User: How can a nanobody grip a site where greasy side chains lie among charged ones, when burying a charge without a partner is costly? The target is a DUF4232 domain-containing protein from Actinomycetes.

Target: MTTVSRRLGALLSAGALLAACDAPGPPPLPPTPPPTATTAACVDGVRLTAGPVDAASGLRAMGIVLENCGTRPYTLHGFPVVRVLDDQRAAVDVTVGNGSEPVSAKDSWDAPARAVTVPPGGTARARVLWRNTVTAGDPVIATYLSVAPTKGAKEQLLTPDGGLDLGTTGRLAVNAWTDAG

Starting nanobody: QVQLVESGGGLVQAGGSLRLSCAVSGRISSRSYMGWFRQAPGKEREFVAGILWNGGGTYVADSAKGRFTISRDNAKNSVYLQMDSLKPEDTALYYCAALENPSGYGILKSSRFDYWGQGTQVTVSS

Structure prediction before any mutation:
């Protein structure tokens, strides 16, 4: 099913190519991905948005912003519930840990789990961390994070820019929610 | 329709350096995985290095680790393979390839890649 057509559309090859005759300018890449805010839906009063992926050496971090897009206060308890999925939305075998230590040394984002009440129009934040380390075996890239704001809430899919390059680590960490002020 | 055109191959003495370029034309997903493969006569095509189009996920095969560096330039829609400390066993036809939706397992296998260039020859003389 993944056979996306390789078919060069018949033009195949053969001739196609290279004809560099006309517009040798850069190919029309899609623009940088649009701001994600325009595609995020309000689900039971919650809109989740993935921030950019920050990378340093082999460590990656991506913020998750929760906006209360409802009309009542929304209370968060502890950590987002996160699953890692491939492009077919099947689960990827990844251990998700609460707190950064399995993936990174303890850092300042690791806050104690506590209740956070987000007023209408307010926000909260958490972030996920992973490493792209390869030690043995085939590296894994995942496509989606499925995130519920709290246990039992509806999940929303986030698409980290550039995918989740998990290497062979099998691990992803998430911080507890904190209000963003 | 994605098209990949390699350049930069040639003849070089052992210990020398070459930089291969892969120009990408057509629409390519920002999530695409770009790879360099090589094939020596009589051998199977093997992965050399790869990078996510938007800059993460860099992997380099053990045979090239420490000697080859893959990079990309969004302004020029290009991917590069800088090859240093070249050895005669690096002699091969080098292919640029793209995997449009790199998710799951086995992403370094040539059978997973959707688009291929025609290759550029690298010959390292001793």
């Amino acid at each position: 099913m993944t056979t996306v057509s390789r078919r060069l559309g018949a033009l195949l090859s053969a001739g196609a190519l290279l004809a560099a005759c006309d517009a040798p300018g850069p190919p029309p890449l899609p623009p940088t991905p649009p701001p994600t805010a325009t595609t995020a839906a309000c689900v039971d009063g919650v809109r989740l948005t993935a921030g950019p992926v920050d990378a340093a050496s082999g460590l990656r971090a991506m913020g998750i912003v929760l906006e209360n897009c409802g009309t009542r206060p929304y209370t968060l308890h502890g950590f987002p519930v996160v699953r890692v999925l491939d492009d077919q939305r099947a689960a990827v075998d990844v251990t998700v840990g609460n707190g950064s230590e399995p993936v990174s040394a303890k850092d300042s984002w690791d806050a104690p789990a506590r209740a956070v009440t987000v007023p209408p129009g307010g926000t909260a934040r958490a972030r996920v961390l992973w490493r792209n380390t390869v030690t043995a075996g085939d590296p894994v890239i995942a496509t989606y994070l499925s995130v519920a704001p709290t246990k039992g809430a509806k999940e929303q899919l986030l698409t980290p820019d550039g995918g989740l390059d998990l290497g062979t680590t099998g691990r992803l960490a998430v911080n507890a929610w904190t209000d963003a002020g | 329709q994605v098209q990949l055109v390699e350049s930069g191959g040639g003849l070089v003495q052992a210990g020398g350096s070459l930089r291969l370029s892969c120009a990408v034309s057509g629409r390519i997903s920002s999530r695409s995985y770009m790879g360099w493969f090589r094939q020596a006569p009589g051998k199977e095509r093997e992965f050399v290095a790869g990078i996510l189009w938007n800059g993460g996920g860099t992997y380099v095969a053990d045979s090239a680790k420490g000697r080859f560096t893959i990079s990309r330039d969004n302004a020029k829609n290009s991917v590069y393979l800088q090859m240093d400390s070249l050895k005669p066993e690096d002699t091969a036809l080098y292919y640029c390839a793209a995997l449009e939706n790199p998710s799951g397992y086995g992403i370094l296998k040539s059978s997973r890649f959707d688009y291929w260039g025609q290759g550029t020859q690298v010959t390292v003389s001793s």

Reply: It must match shape and polarity together. All structures here are predictions, and every binding verdict is computed from them rather than measured. Numbering is sequential along each chain, not an antibody scheme. The starting nanobody has no reliable pose and is our first template, the best design so far.

User: What does Tyr59Glu/Glu100Ser do, in its CDR2 and CDR3 loops?

Reply: It gives a poorer predicted binder. One loop trades a ring for an acid and the other loses an acid, but neither design docks convincingly, so contacts cannot explain the result.

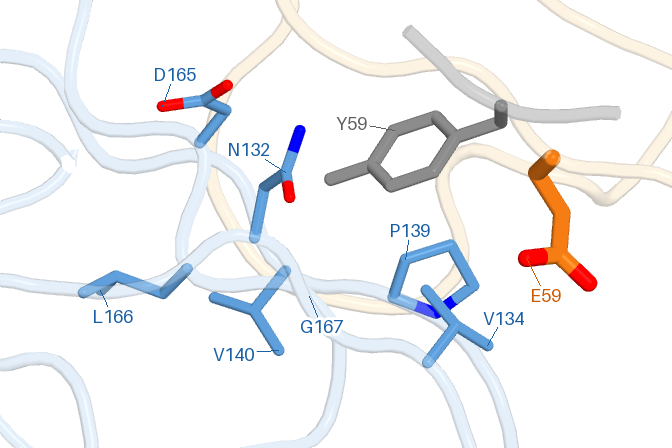
Tyr59Glu near target Val134 and Pro139, with the old side chain gray, the new one orange and target residues blue. Each close-up shows one of several predicted models, with close polar atoms joined by dashes; the description keeps to bonds found in a majority of the models.

User: And Gly104Asn/Lys109Thr, both in CDR3?

Reply: This design is also a poorer predicted binder. It removes a flexible glycine and a positive charge, but the placement stays uncertain and the cause unknown.

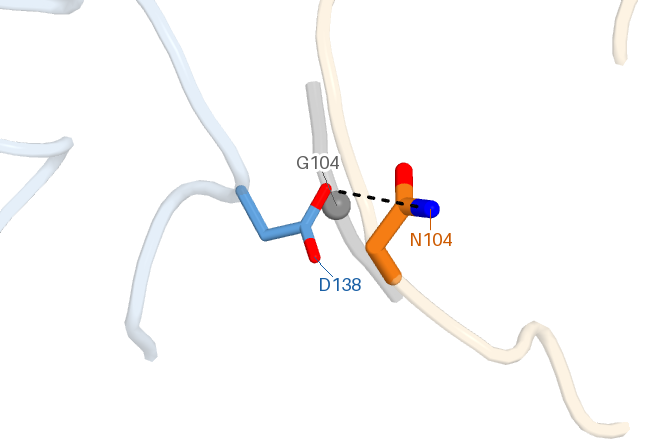
Gly104Asn near target Asp138, with the old binder laid onto the new pose.

User: What about Ser103Trp/Tyr105Gly in that loop?

Reply: The result is a poorer predicted binder. Aromatic bulk moves two positions earlier, with no dependable pose to interpret. The starting template stays.

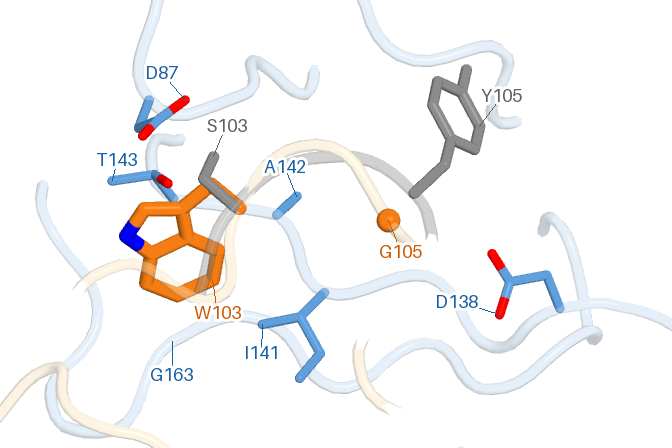
Ser103Trp/Tyr105Gly near target Asp87, Asp138 and Ile141, with the old binder laid onto the new pose.

User: How does Gly56Arg/Ile107Phe fare, in CDR2 and CDR3?

Reply: It is a better predicted binder and becomes the template. A credible pose appears. Binder Arg56 rests against target Val53 and Ala55 and hydrogen-bonds to the Asp161 backbone, despite the nearby positive charge of Arg60. Binder Phe107 covers target Pro139, Val140 and Ile141, a nonpolar stretch suited to a ring. Either substitution, or both, could be responsible.

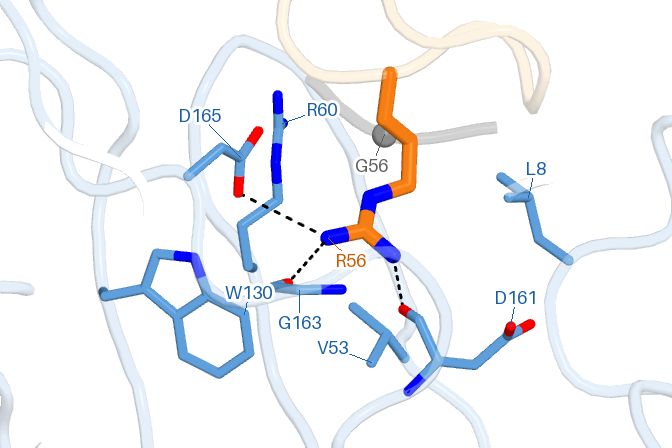
Gly56Arg near target Val53, Arg60 and Asp161.

User: What happens with Arg31Gln in CDR1?

Reply: That makes a poorer predicted binder. The template's Arg31 lies against target Gly162, and with glutamine the pose becomes uncertain. Arginine's reach, or its charge beside target Asp161, may matter.

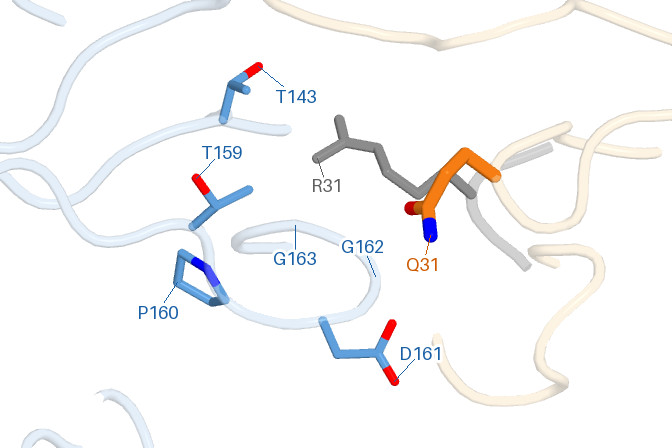
Arg31Gln near target Thr143, Asp161 and Gly162.

User: And Leu52Tyr/Tyr105Leu, in CDR2 and CDR3?

Reply: A much poorer predicted binder results, with no trustworthy pose. Binder Leu52 only grazes target Ile141 and Gly162, while Tyr105 rests on target Val140. Crowding at 52 or losing the ring at 105 could explain it.

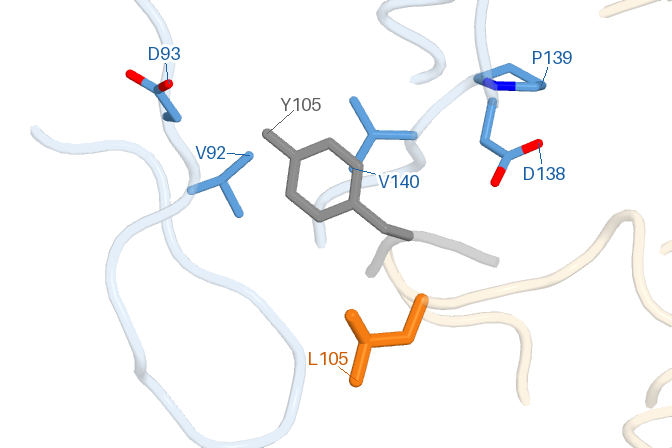
Tyr105Leu near target Val92 and Val140, laid onto the template's pose.

User: What about Ser29Asp/Tyr105Trp, in CDR1 and CDR3?

Reply: This too is a much poorer predicted binder, without a settled placement. Binder Ser29 has no consistent target contact, so suspicion falls on the larger ring against target Val140, though the added acid could also hurt.

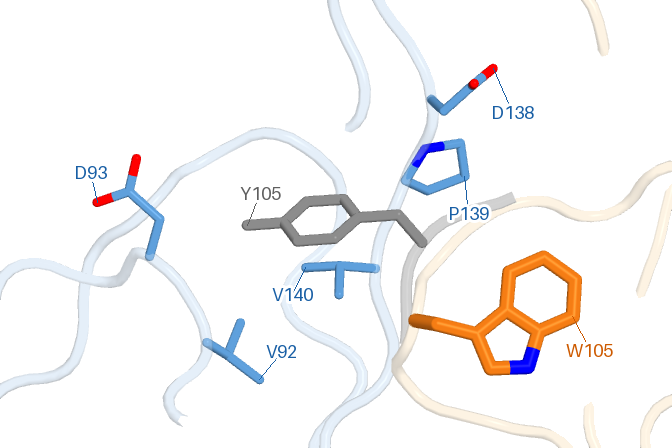
Tyr105Trp near target Asp138 and Val140, laid onto the template's pose.

User: How does Arg56Asn/Ser103Asn compare?

Reply: It is a far poorer predicted binder, and docking becomes unreliable. Asparagine may be too short to replace Arg56. The binder's Ser103 nestles against target Asp87, hydrogen-bonding to its backbone and to Thr143, an arrangement an amide might not fit.

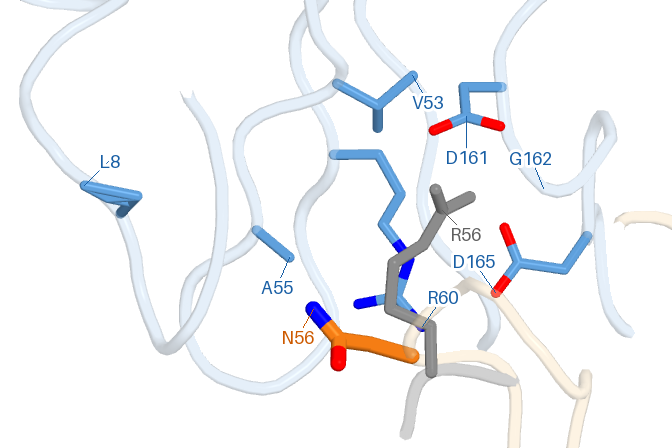
Arg56Asn near target Val53, Ala55, Arg60 and Asp161.

User: And Phe107Ser alone?

Reply: Serine makes a much poorer predicted binder, lacking a clear pose. A small polar group cannot cover target Pro139, Val140 and Ile141 as the ring does, which suggests that this nonpolar contact anchors the interface.

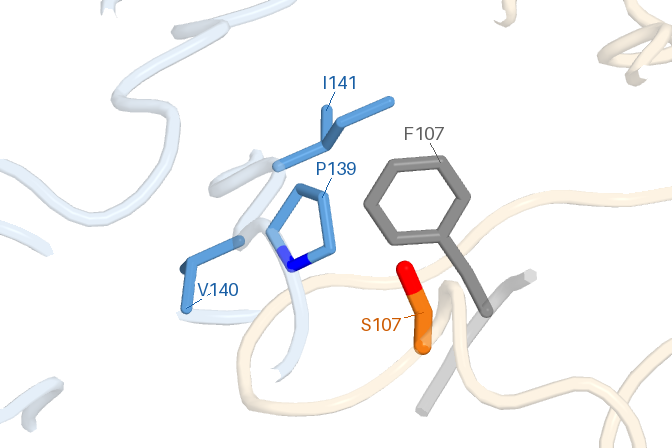
Phe107Ser near target Pro139, Val140 and Ile141.

User: What does Tyr59Lys do in CDR2?

Reply: The design is a far poorer predicted binder. The template's Tyr59 leans on target Val134 and Pro139, and lysine leaves the pose undefined. A flexible, charged chain probably suits that greasy surface less than a flat ring.

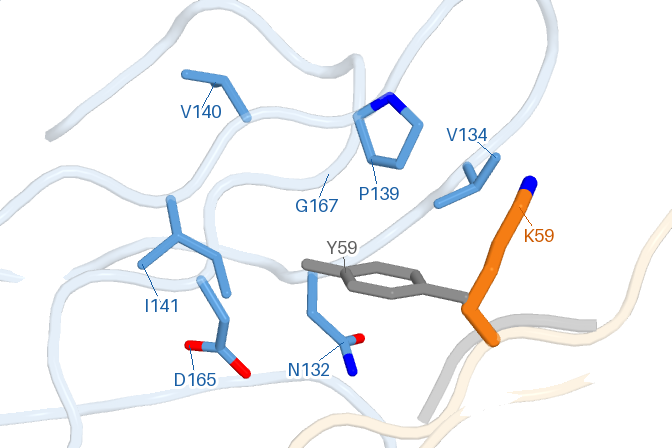
Tyr59Lys near target Val134 and Pro139, laid onto the template's pose.

User: And Arg27Trp/Phe107Val, in CDR1 and CDR3?

Reply: Together they give a poorer predicted binder with an uncertain pose. Binder Arg27 makes no lasting target contact. Valine keeps 107 nonpolar but may be too small to span target Pro139 through Ile141, although its effect is not isolated.

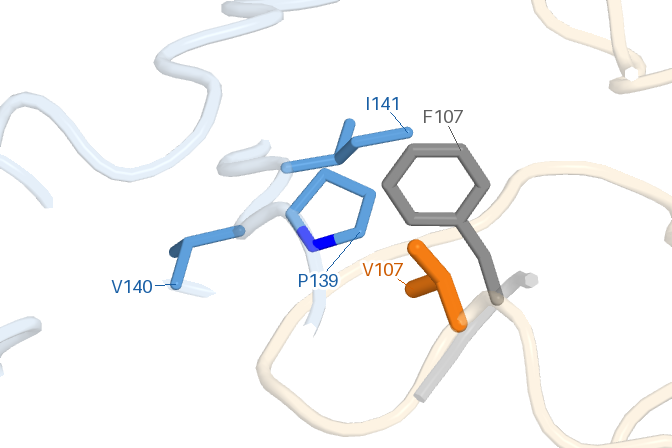
Phe107Val near target Pro139, Val140 and Ile141.

User: What about Ser30Met/Gly104Leu, in CDR1 and CDR3?

Reply: That is a much poorer predicted binder, with no dependable placement. Binder Ser30 just brushes target Asp161, whereas Gly104 forms a backbone-to-backbone hydrogen bond with target Ile141. A side chain at 104 may obstruct that close approach, though methionine could contribute.

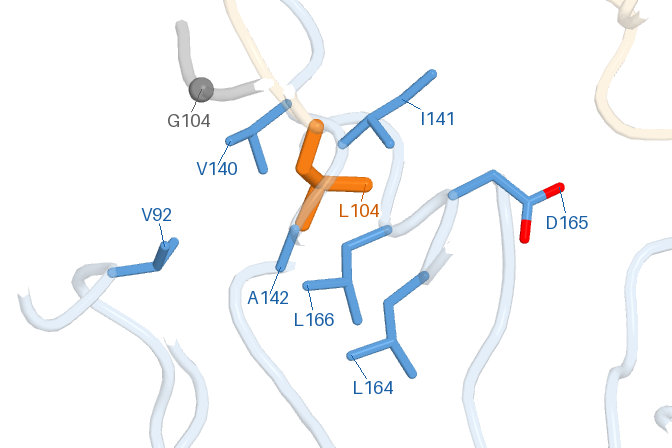
Gly104Leu near target Val140, Ile141 and Ala142, laid onto the template's pose.

User: How does Arg56Asp/Phe107Ser fare?

Reply: It yields a far poorer predicted binder, again without convincing docking. Aspartate could complement target Arg60, but gives up arginine's reach toward Val53 and Asp161. Since Phe107Ser alone is so damaging, this says little about position 56.

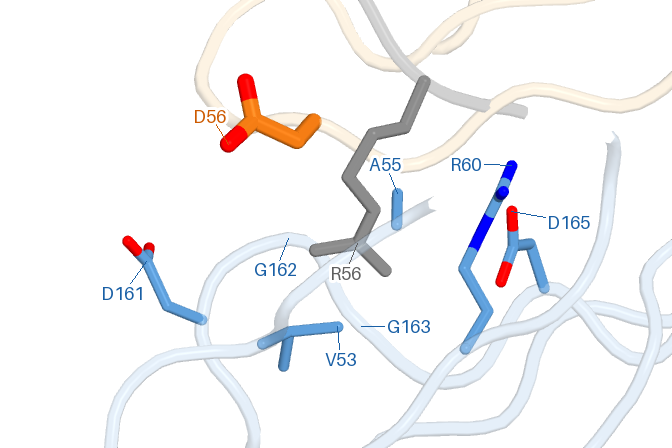
Arg56Asp near target Val53, Arg60 and Asp161.

User: And Ser103Leu/Tyr105Phe?

Reply: The pair makes a much poorer predicted binder, whose pose is unresolved. Both positions lose a hydroxyl. Phenylalanine could still cover target Val140, but leucine's side chain cannot hydrogen-bond to Asp87 or Thr143, making it the likelier culprit.

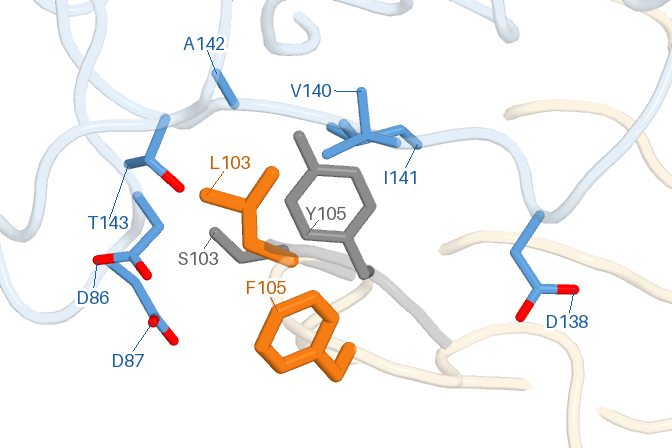
Ser103Leu/Tyr105Phe near target Asp87, Val140 and Thr143, laid onto the template's pose.

User: What does Tyr33Phe do in CDR1?

Reply: It gives a much better predicted binder, which becomes the template. Binder Tyr33 only skims target Ile141, and Phe33 has no persistent target contact. The pose shifts, and the backbone of binder Arg56 gains a hydrogen bond to target Arg60. Removing the hydroxyl may let the loops settle differently, but local contacts do not explain the size of the gain.

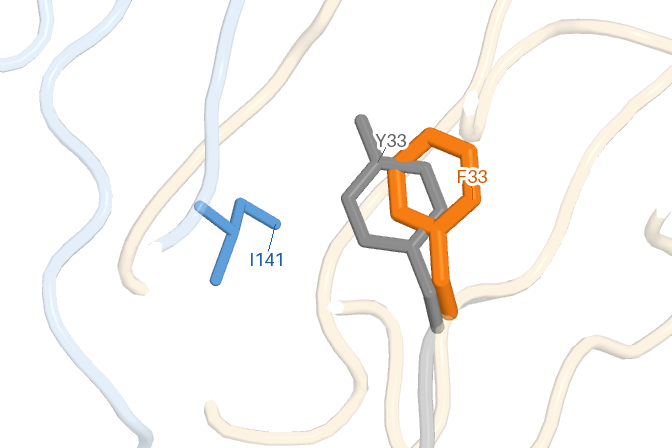
Tyr33Phe near target Ile141.

User: And Gly57Ala/Pro102Val, in CDR2 and CDR3?

Reply: This is a better predicted binder, and both substitutions are kept. Binder Gly57 has only glancing contact with target Arg60 and Asn132, whereas Ala57 sits against Asp165. Val102 packs against target Ile141, as proline does. Binder Leu52 now presses on Ile141 too, and Arg56 on Arg60, despite their like charges. The fit seems snugger, but neither substitution can be credited alone.

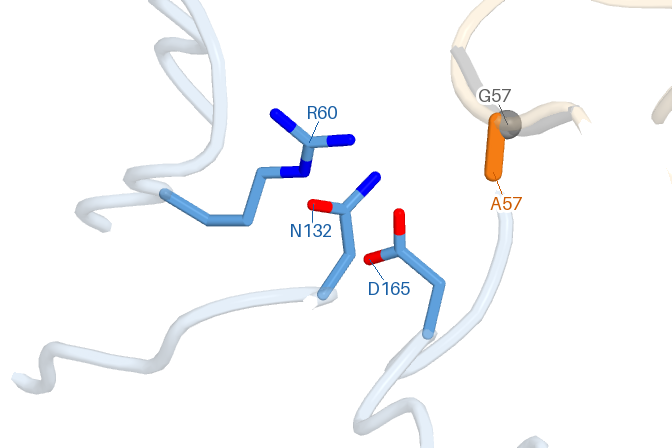
Gly57Ala near target Arg60, Asn132 and Asp165, with the old binder laid onto the new pose.

User: Which design is best overall, and what does this target want?

Reply: Tyr33Phe/Gly56Arg/Gly57Ala/Pro102Val/Ile107Phe is best, a far better predicted binder than the start, with a confidently modelled interface.

Final nanobody: QVQLVESGGGLVQAGGSLRLSCAVSGRISSRSFMGWFRQAPGKEREFVAGILWNGRATYVADSAKGRFTISRDNAKNSVYLQMDSLKPEDTALYYCAALENVSGYGFLKSSRFDYWGQGTQVTVSS

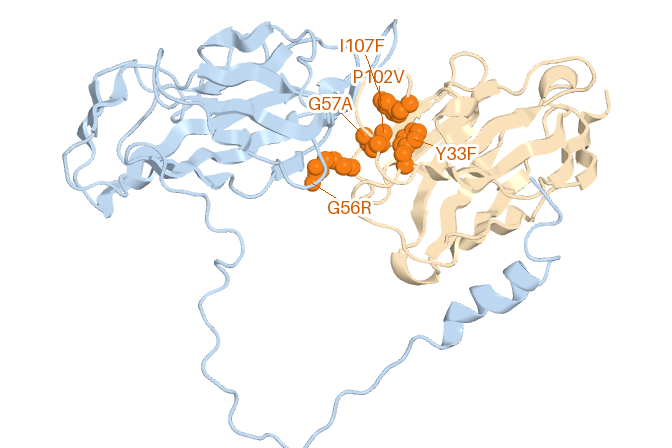
The final complex, with the target pale blue, the binder pale orange and side chains differing from the start as orange spheres.

The predictions favor nonpolar cover over target Val134 and Pro139 through Ile141. The binder supplies rings at Tyr59, Tyr105 and Phe107, supported by Leu52, Val102 and Leu108.

They also favor a close-fitting CDR3: a small hydroxyl at 103 for target Asp87 and Thr143, and glycines at 104 and 106, whose backbones hydrogen-bond to target Ile141 and Asp138 respectively.

Long arginines suit the surrounding polar groups, with binder Arg31 reaching target Thr143 and Arg56 the Asp161 backbone. Alanine fits at 57, and phenylalanine is preferred to tyrosine at 33.

Single substitutions argue against serine at 107, lysine at 59 and glutamine at 31. Bulk at 103 or 104 and replacements for Tyr105 also look unfavorable, though that evidence comes only from paired substitutions.